User: The target is hydrogenase maturation factor HypC: MCLGIPGRIVKIDDADKRLATVDVSGVKRQVNVACIIDDDNPIETCVGEWVLVHVGFAMSRIDEAEAAETLRILHELGEAQAEMEAMRASGLQ

The starting nanobody is: QVQLVESGGGLVQAEGSLRLSCLVSGDWDSIEAMGWYRQAPGKQREFVARIYKSGITKYADSVRGRFTISKDNSKKTLYLQMGSLQPEDTAVYYCRLIPYDFYWGQGTQVTVSS

This is the structural model for those sequences.
Amino acid sequence: MCLGIPGRIVKIDDADKRLATVDVSGVKRQVNVACIIDDDNPIETCVGEWVLVHVGFAMSRIDEAEAAETLRILHELGEAQAEMEAMRASGLQ
Amino acid sequence: QVQLVESGGGLVQAEGSLRLSCLVSGDWDSIEAMGWYRQAPGKQREFVARIYKSGITKYADSVRGRFTISKDNSKKTLYLQMGSLQPEDTAVYYCRLIPYDFYWGQGTQVTVSS
């Protein structure tokens, strides 16, 4: 299965390196947000946004309802916990 | 850590103005962004406005030009100045502090009559 785990960006860590902290069900990880920023959406505006996280990158923005449903489905299938543990083990910080 | 008290809601006539306040206690400097959401009866909660630590602001299209978000660091208070109010602005308004927004509170009711 191709996995993306919903998380919420809560802090910008390094604007030059495009790094932000994402909260994935209480587990905080650093992710690269370059894929979701542009001239109209500067990096600071990522704070508060829900994103799909894959392999240390925020791949896309999603809304809160979509994030909640995705997390519920992944939890029921057991995949969310495995992905969260992989994210913790790979720790960007 | 961080707590908030919302105030300023009430009944106001169309084209009127109202200022909402969100008084924060605790670690003000740890808040990355502050904002307002609203929910009208029978509708989903919607984003209204946000102010970031640097002072950058973002507004929903429906309120741009009529509402102004601001903060006063010395008073640890977030404001929403609402002008040119219309009946469709009637809603419960919620103060949200990132990353301290785990639950939705009671909010403050704004009712705009024609």

Where do they meet?

Reply: The site includes HypC's strand from Arg8 to Ile12, neighbouring Thr21, Asp23 and Lys28, an acidic stretch from Glu44 to Glu49, and helical Glu64. Numbering is sequential along each chain, not an antibody scheme. All structures and binding effects here are computed rather than measured.

User: What does P99V do?

Reply: Pro99, in the binder's CDR3, rests against target Val10. Predicted binding is weaker with valine. The variant cannot be placed reliably, so contacts offer no explanation, and the starting design remains the reference, the best design so far.

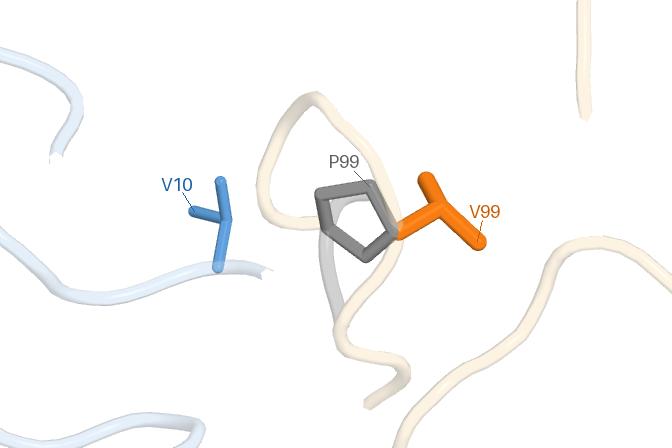
P99V is overlaid on the earlier pose near target Val10, with the old side chain gray, the new orange and the target blue. Only one of the repeated predictions is pictured each time, with dashes for its possible hydrogen bonds; the discussion ignores those that don't recur across predictions.

User: And I98T+D101P?

Reply: In CDR3, Ile98 lies against target Val47 and Gly48, while Asp101 forms a salt bridge with target Arg8. The pair is predicted to be damaging. The pose is uncertain, but losing hydrophobic surface or charge could matter.

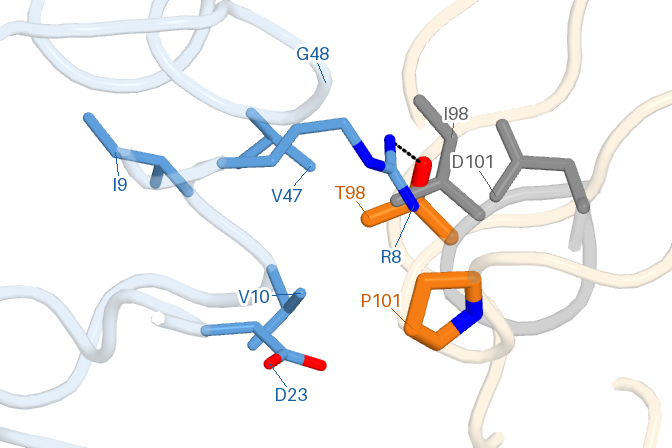
I98T+D101P appears with target Arg8, Val10, Val47 and Gly48.

User: What about A33G+S54T?

Reply: CDR1's Ala33 grazes target Val47, and CDR2's Ser54 hydrogen-bonds to target Glu44 through backbone and side chain. The modelled interaction gets weaker. No dependable pose emerges, and neither mutation can be singled out.

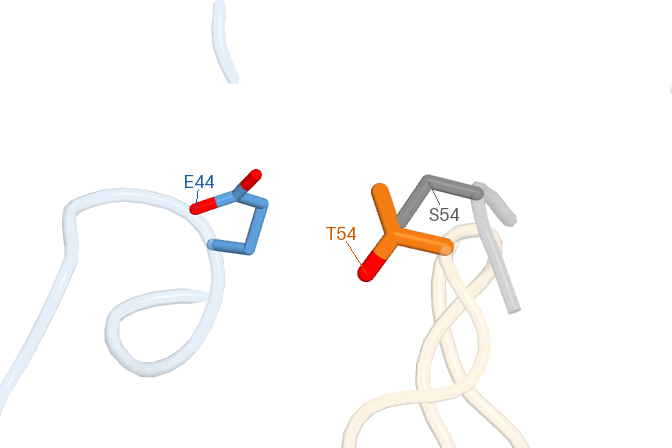
S54T is shown beside target Glu44.

User: How does K53P+R96D fare?

Reply: In CDR2, Lys53's backbone hydrogen-bonds to target Glu44; CDR3's Arg96 has no stable partner. This variant is predicted to bind far more tightly and becomes the reference. Pro53 only brushes Glu44, while Asp96 forms a salt bridge with target Arg8. Binder Arg45 pairs with target Glu64, though it also nears Arg8. Better charge matching and a stiffer CDR2 may both contribute.

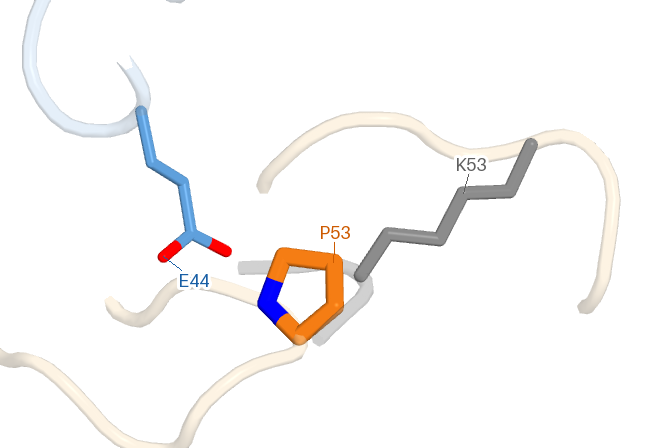
K53P is shown beside target Glu44.

User: What happens with R50F+D96A?

Reply: CDR2's Arg50 pairs with target Glu49 and hydrogen-bonds to the Gly48 backbone; binder Asp96 pairs with target Arg8. Predicted binding is much weaker. Phe50 still touches Gly48, but Ala96 has no lasting contact. Losing both salt bridges and the hydrogen bond is a likely cause.

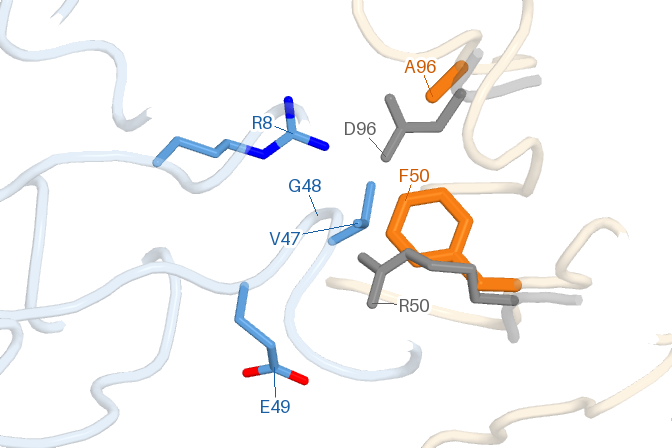
R50F+D96A appears with target Arg8, Gly48 and Glu49.

User: And S54A alone?

Reply: Binder Ser54 hydrogen-bonds to target Glu44. Alanine is predicted to be very damaging. The backbone and side-chain bonds disappear, and binder Tyr52 also loses its packing against Glu44, suggesting that the small hydroxyl helps seat CDR2.

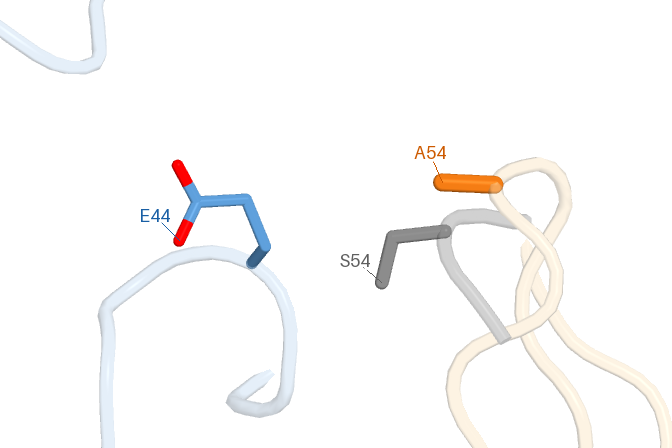
S54A is shown beside target Glu44.

User: What does Y52N+D101T do?

Reply: CDR2's Tyr52 covers target Glu44, Thr45 and Val47, hydrogen-bonding to the backbone of the latter two. Binder Asp101 pairs with target Arg8. The modelled interaction gets weaker. Asn52 bonds only to Glu44's backbone, Thr101 finds no steady partner, and binder Arg45 leaves target Glu64. Lost ring packing and lost charge pairing could each matter.

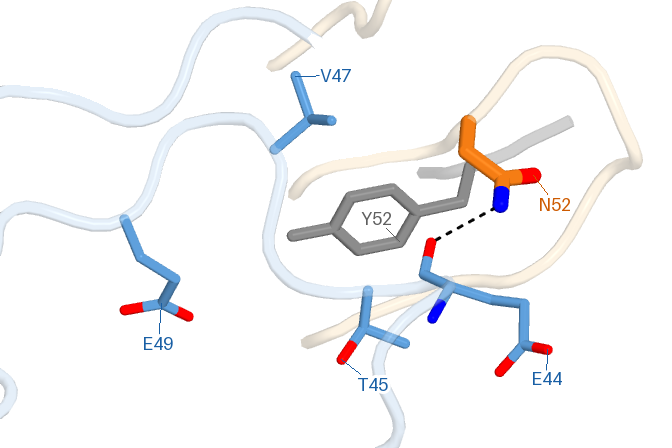
Y52N appears with target Glu44, Thr45 and Val47.

User: How about S54G+D101Y?

Reply: Binder Ser54 and Asp101 engage target Glu44 and Arg8, respectively. The variant is predicted to bind far more weakly. Its placement is unresolved, though glycine, like alanine, lacks the hydroxyl that seems important at position 54.

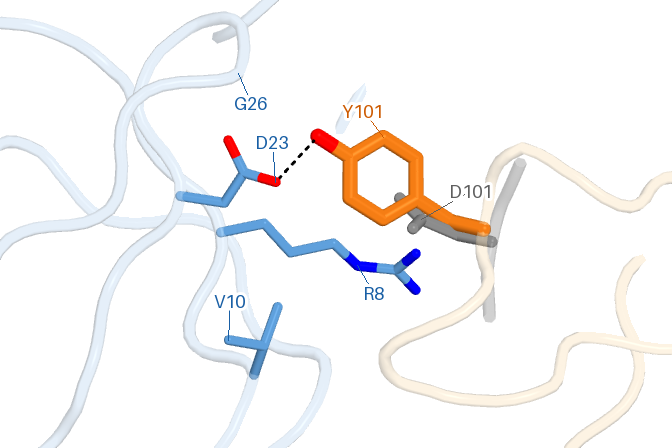
D101Y appears with target Arg8, Val10 and Asp23.

User: And P99S?

Reply: Binder Pro99 still rests on target Val10. Predicted binding is stronger, making this the reference. Ser99 has no persistent contact itself, but binder Phe102 now meets target Arg8 and Val10, and binder Asp101 pairs with target Lys28. Binder Arg45 loses its contacts. Serine may let CDR3 settle differently, in a way that branched, hydrophobic valine does not.

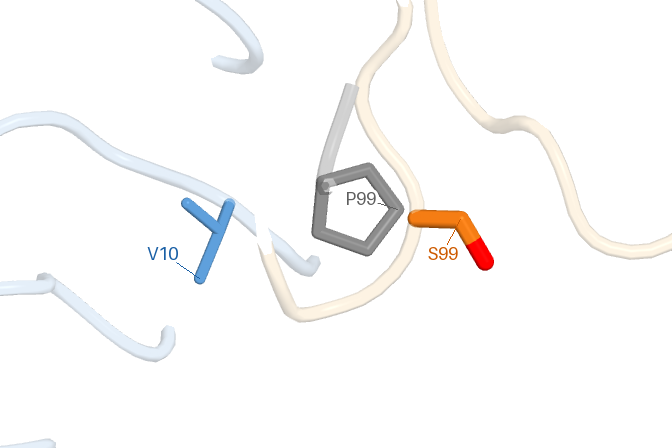
P99S is shown beside target Val10.

User: What comes of I56A+D96R?

Reply: CDR2's Ile56 lightly touches target Pro42, Glu44 and Thr45, while binder Asp96 pairs with target Arg8. The modelled interaction gets much weaker. Ala56 only grazes Glu44, Arg96 puts positive charge beside Arg8, and binder Ser54 loses its backbone bond. Repulsion and a loosened CDR2 probably outweigh a new salt bridge from binder Glu32 to target Lys11.

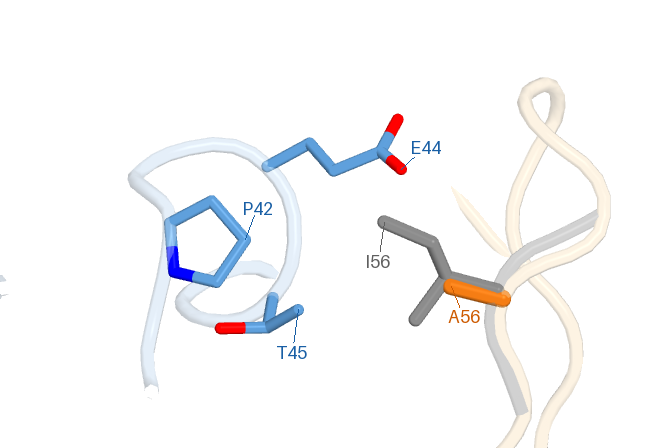
I56A appears with target Pro42, Glu44 and Thr45.

User: And D96R+F102L?

Reply: Binder Asp96 pairs with target Arg8, and CDR3's Phe102 lies against target Arg8, Val10 and Asp23. This combination is predicted to be damaging. Leu102 keeps the Arg8 and Val10 contacts, and binder Lys58 and Tyr100 gain packing, but Arg96 again sits near Arg8, making repulsion a plausible cause.

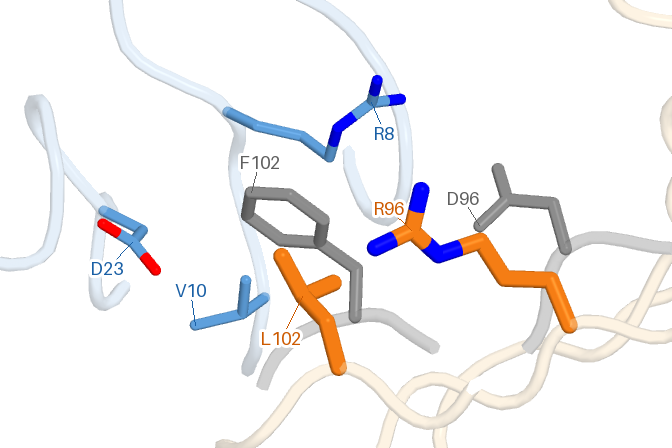
D96R+F102L appears with target Arg8, Val10 and Asp23.

User: What about Y52S?

Reply: Binder Tyr52 spans target Glu44, Thr45 and Val47. With serine, predicted binding is weaker. Ser52 hardly reaches Glu44, and binder Ser54 loses its backbone bond. New contacts from binder Ile56 and Tyr100 apparently cannot replace tyrosine's broad ring and hydrogen bonds.

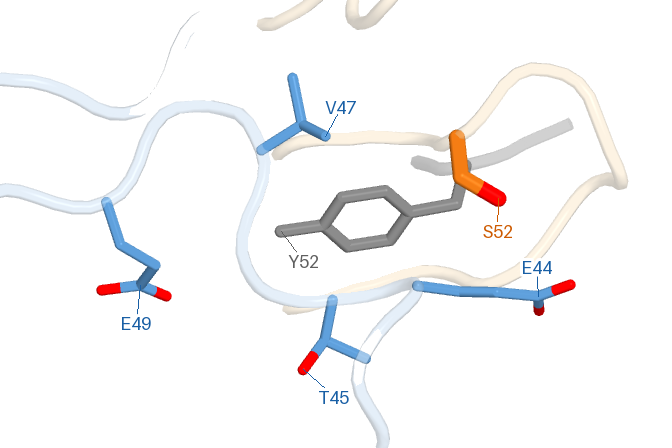
Y52S appears with target Glu44, Thr45 and Val47.

User: How does D96Q+F102I fare?

Reply: Binder Asp96 and Phe102 both engage target Arg8, with Phe102 also touching target Val10 and Asp23. The modelled interaction gets stronger, and this variant becomes the reference. Gln96 only skims Arg8, while Ile102 packs against Arg8 and Val10. The binder's framework Tyr37 gains packing and a hydrogen bond with target Glu64, and binder Tyr100 meets target Thr21. The mutations' shares are unknown, but the salt bridge at 96 appears dispensable here; avoiding positive charge may matter more.

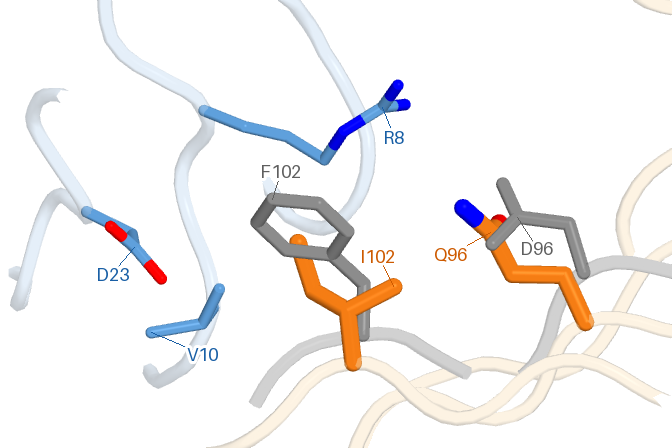
D96Q+F102I appears with target Arg8, Val10 and Asp23.

User: And P53T?

Reply: Binder Pro53 makes only glancing contact with target Glu44. The variant is predicted to bind more weakly. Thr53 gains a backbone hydrogen bond to Glu44, while binder Tyr37 loses packing against target Glu64. Proline's restraint on the loop may be worth more than that bond.

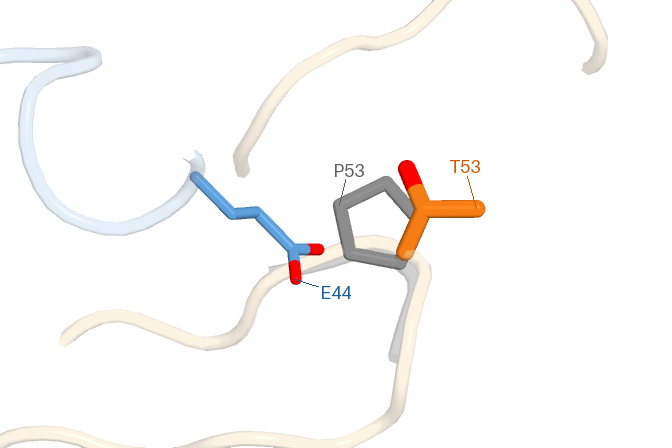
P53T is shown beside target Glu44.

User: What does R50T+I102W do?

Reply: Binder Arg50 holds target Gly48 and Glu49, and binder Ile102 sits against target Arg8 and Val10. Predicted binding is weaker. Trp102 additionally reaches target Asp23, but Thr50 is disengaged, binder Tyr37 leaves target Glu64, and binder Tyr52 loses its bond to target Val47. Losing arginine's reach and charge is a plausible cause, though tryptophan's bulk may contribute.

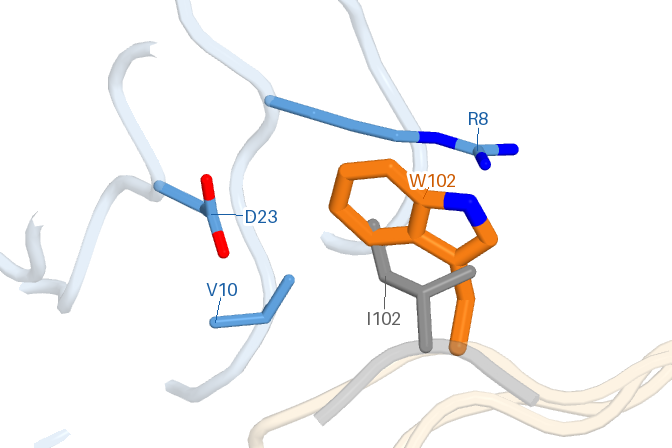
I102W appears with target Arg8, Val10 and Asp23.

User: What about A33G+Y100P?

Reply: Binder Ala33 now rests on target Val47. CDR3's Tyr100 makes a backbone-to-backbone hydrogen bond with target Val10 and touches Lys11, Thr21 and Lys28. The pair is predicted to be damaging. Gly33 scarcely reaches Val47, and Pro100 contacts Val10 and Lys11 without the bond, perhaps because proline lacks an amide hydrogen. Binder Glu32 trades its hydrogen bond to target Ile12 for a salt bridge with Lys11.

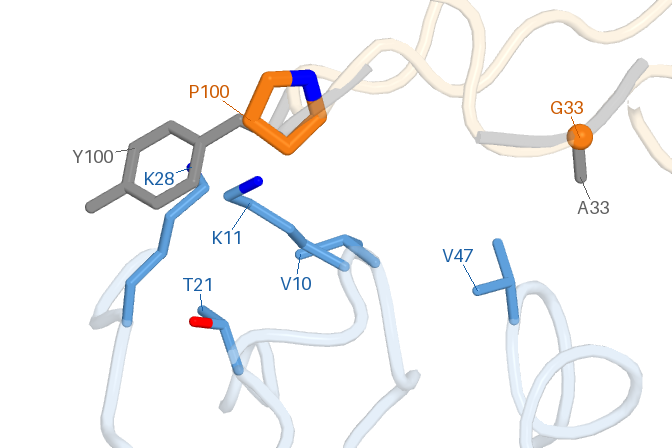
A33G+Y100P appears with target Val10, Lys11, Thr21, Lys28 and Val47.

User: Which design comes out best?

Reply: The one carrying K53P+R96Q+P99S+F102I is predicted to bind far more tightly than the start, with moderate confidence in its interface. Its sequence is: QVQLVESGGGLVQAEGSLRLSCLVSGDWDSIEAMGWYRQAPGKQREFVARIYPSGITKYADSVRGRFTISKDNSKKTLYLQMGSLQPEDTAVYYCQLISYDIYWGQGTQVTVSS

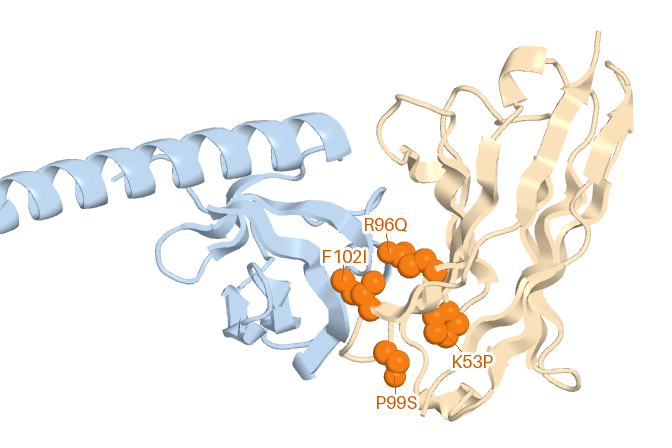
The final complex shows the target in pale blue and the binder in pale orange, with changed side chains as orange spheres.

User: What does this target want from a binder?

Reply: The predictions favor a CDR2 matched to HypC's acidic stretch: Ser54's small hydroxyl for target Glu44, Tyr52's ring across target Glu44, Thr45 and Val47, and positive Arg50 and Lys58 beside target Glu49. In CDR3, they favor hydrophobic Ile98 and Ile102 around target Val10, Tyr100 bonded to that strand's backbone, and acidic Asp101 near target Lys28. Neutral, polar Gln96 is compatible with target Arg8, while binder Pro53 and Ser99 seem to help through loop shape.

Single mutations support the choices at binder positions 52, 53, 54 and 99; the rest rely on paired mutations or modelled contacts. The predictions argue against shrinking Tyr52, removing Ser54's hydroxyl and, less directly, replacing Arg50, putting proline at 100 or placing a positive charge at 96.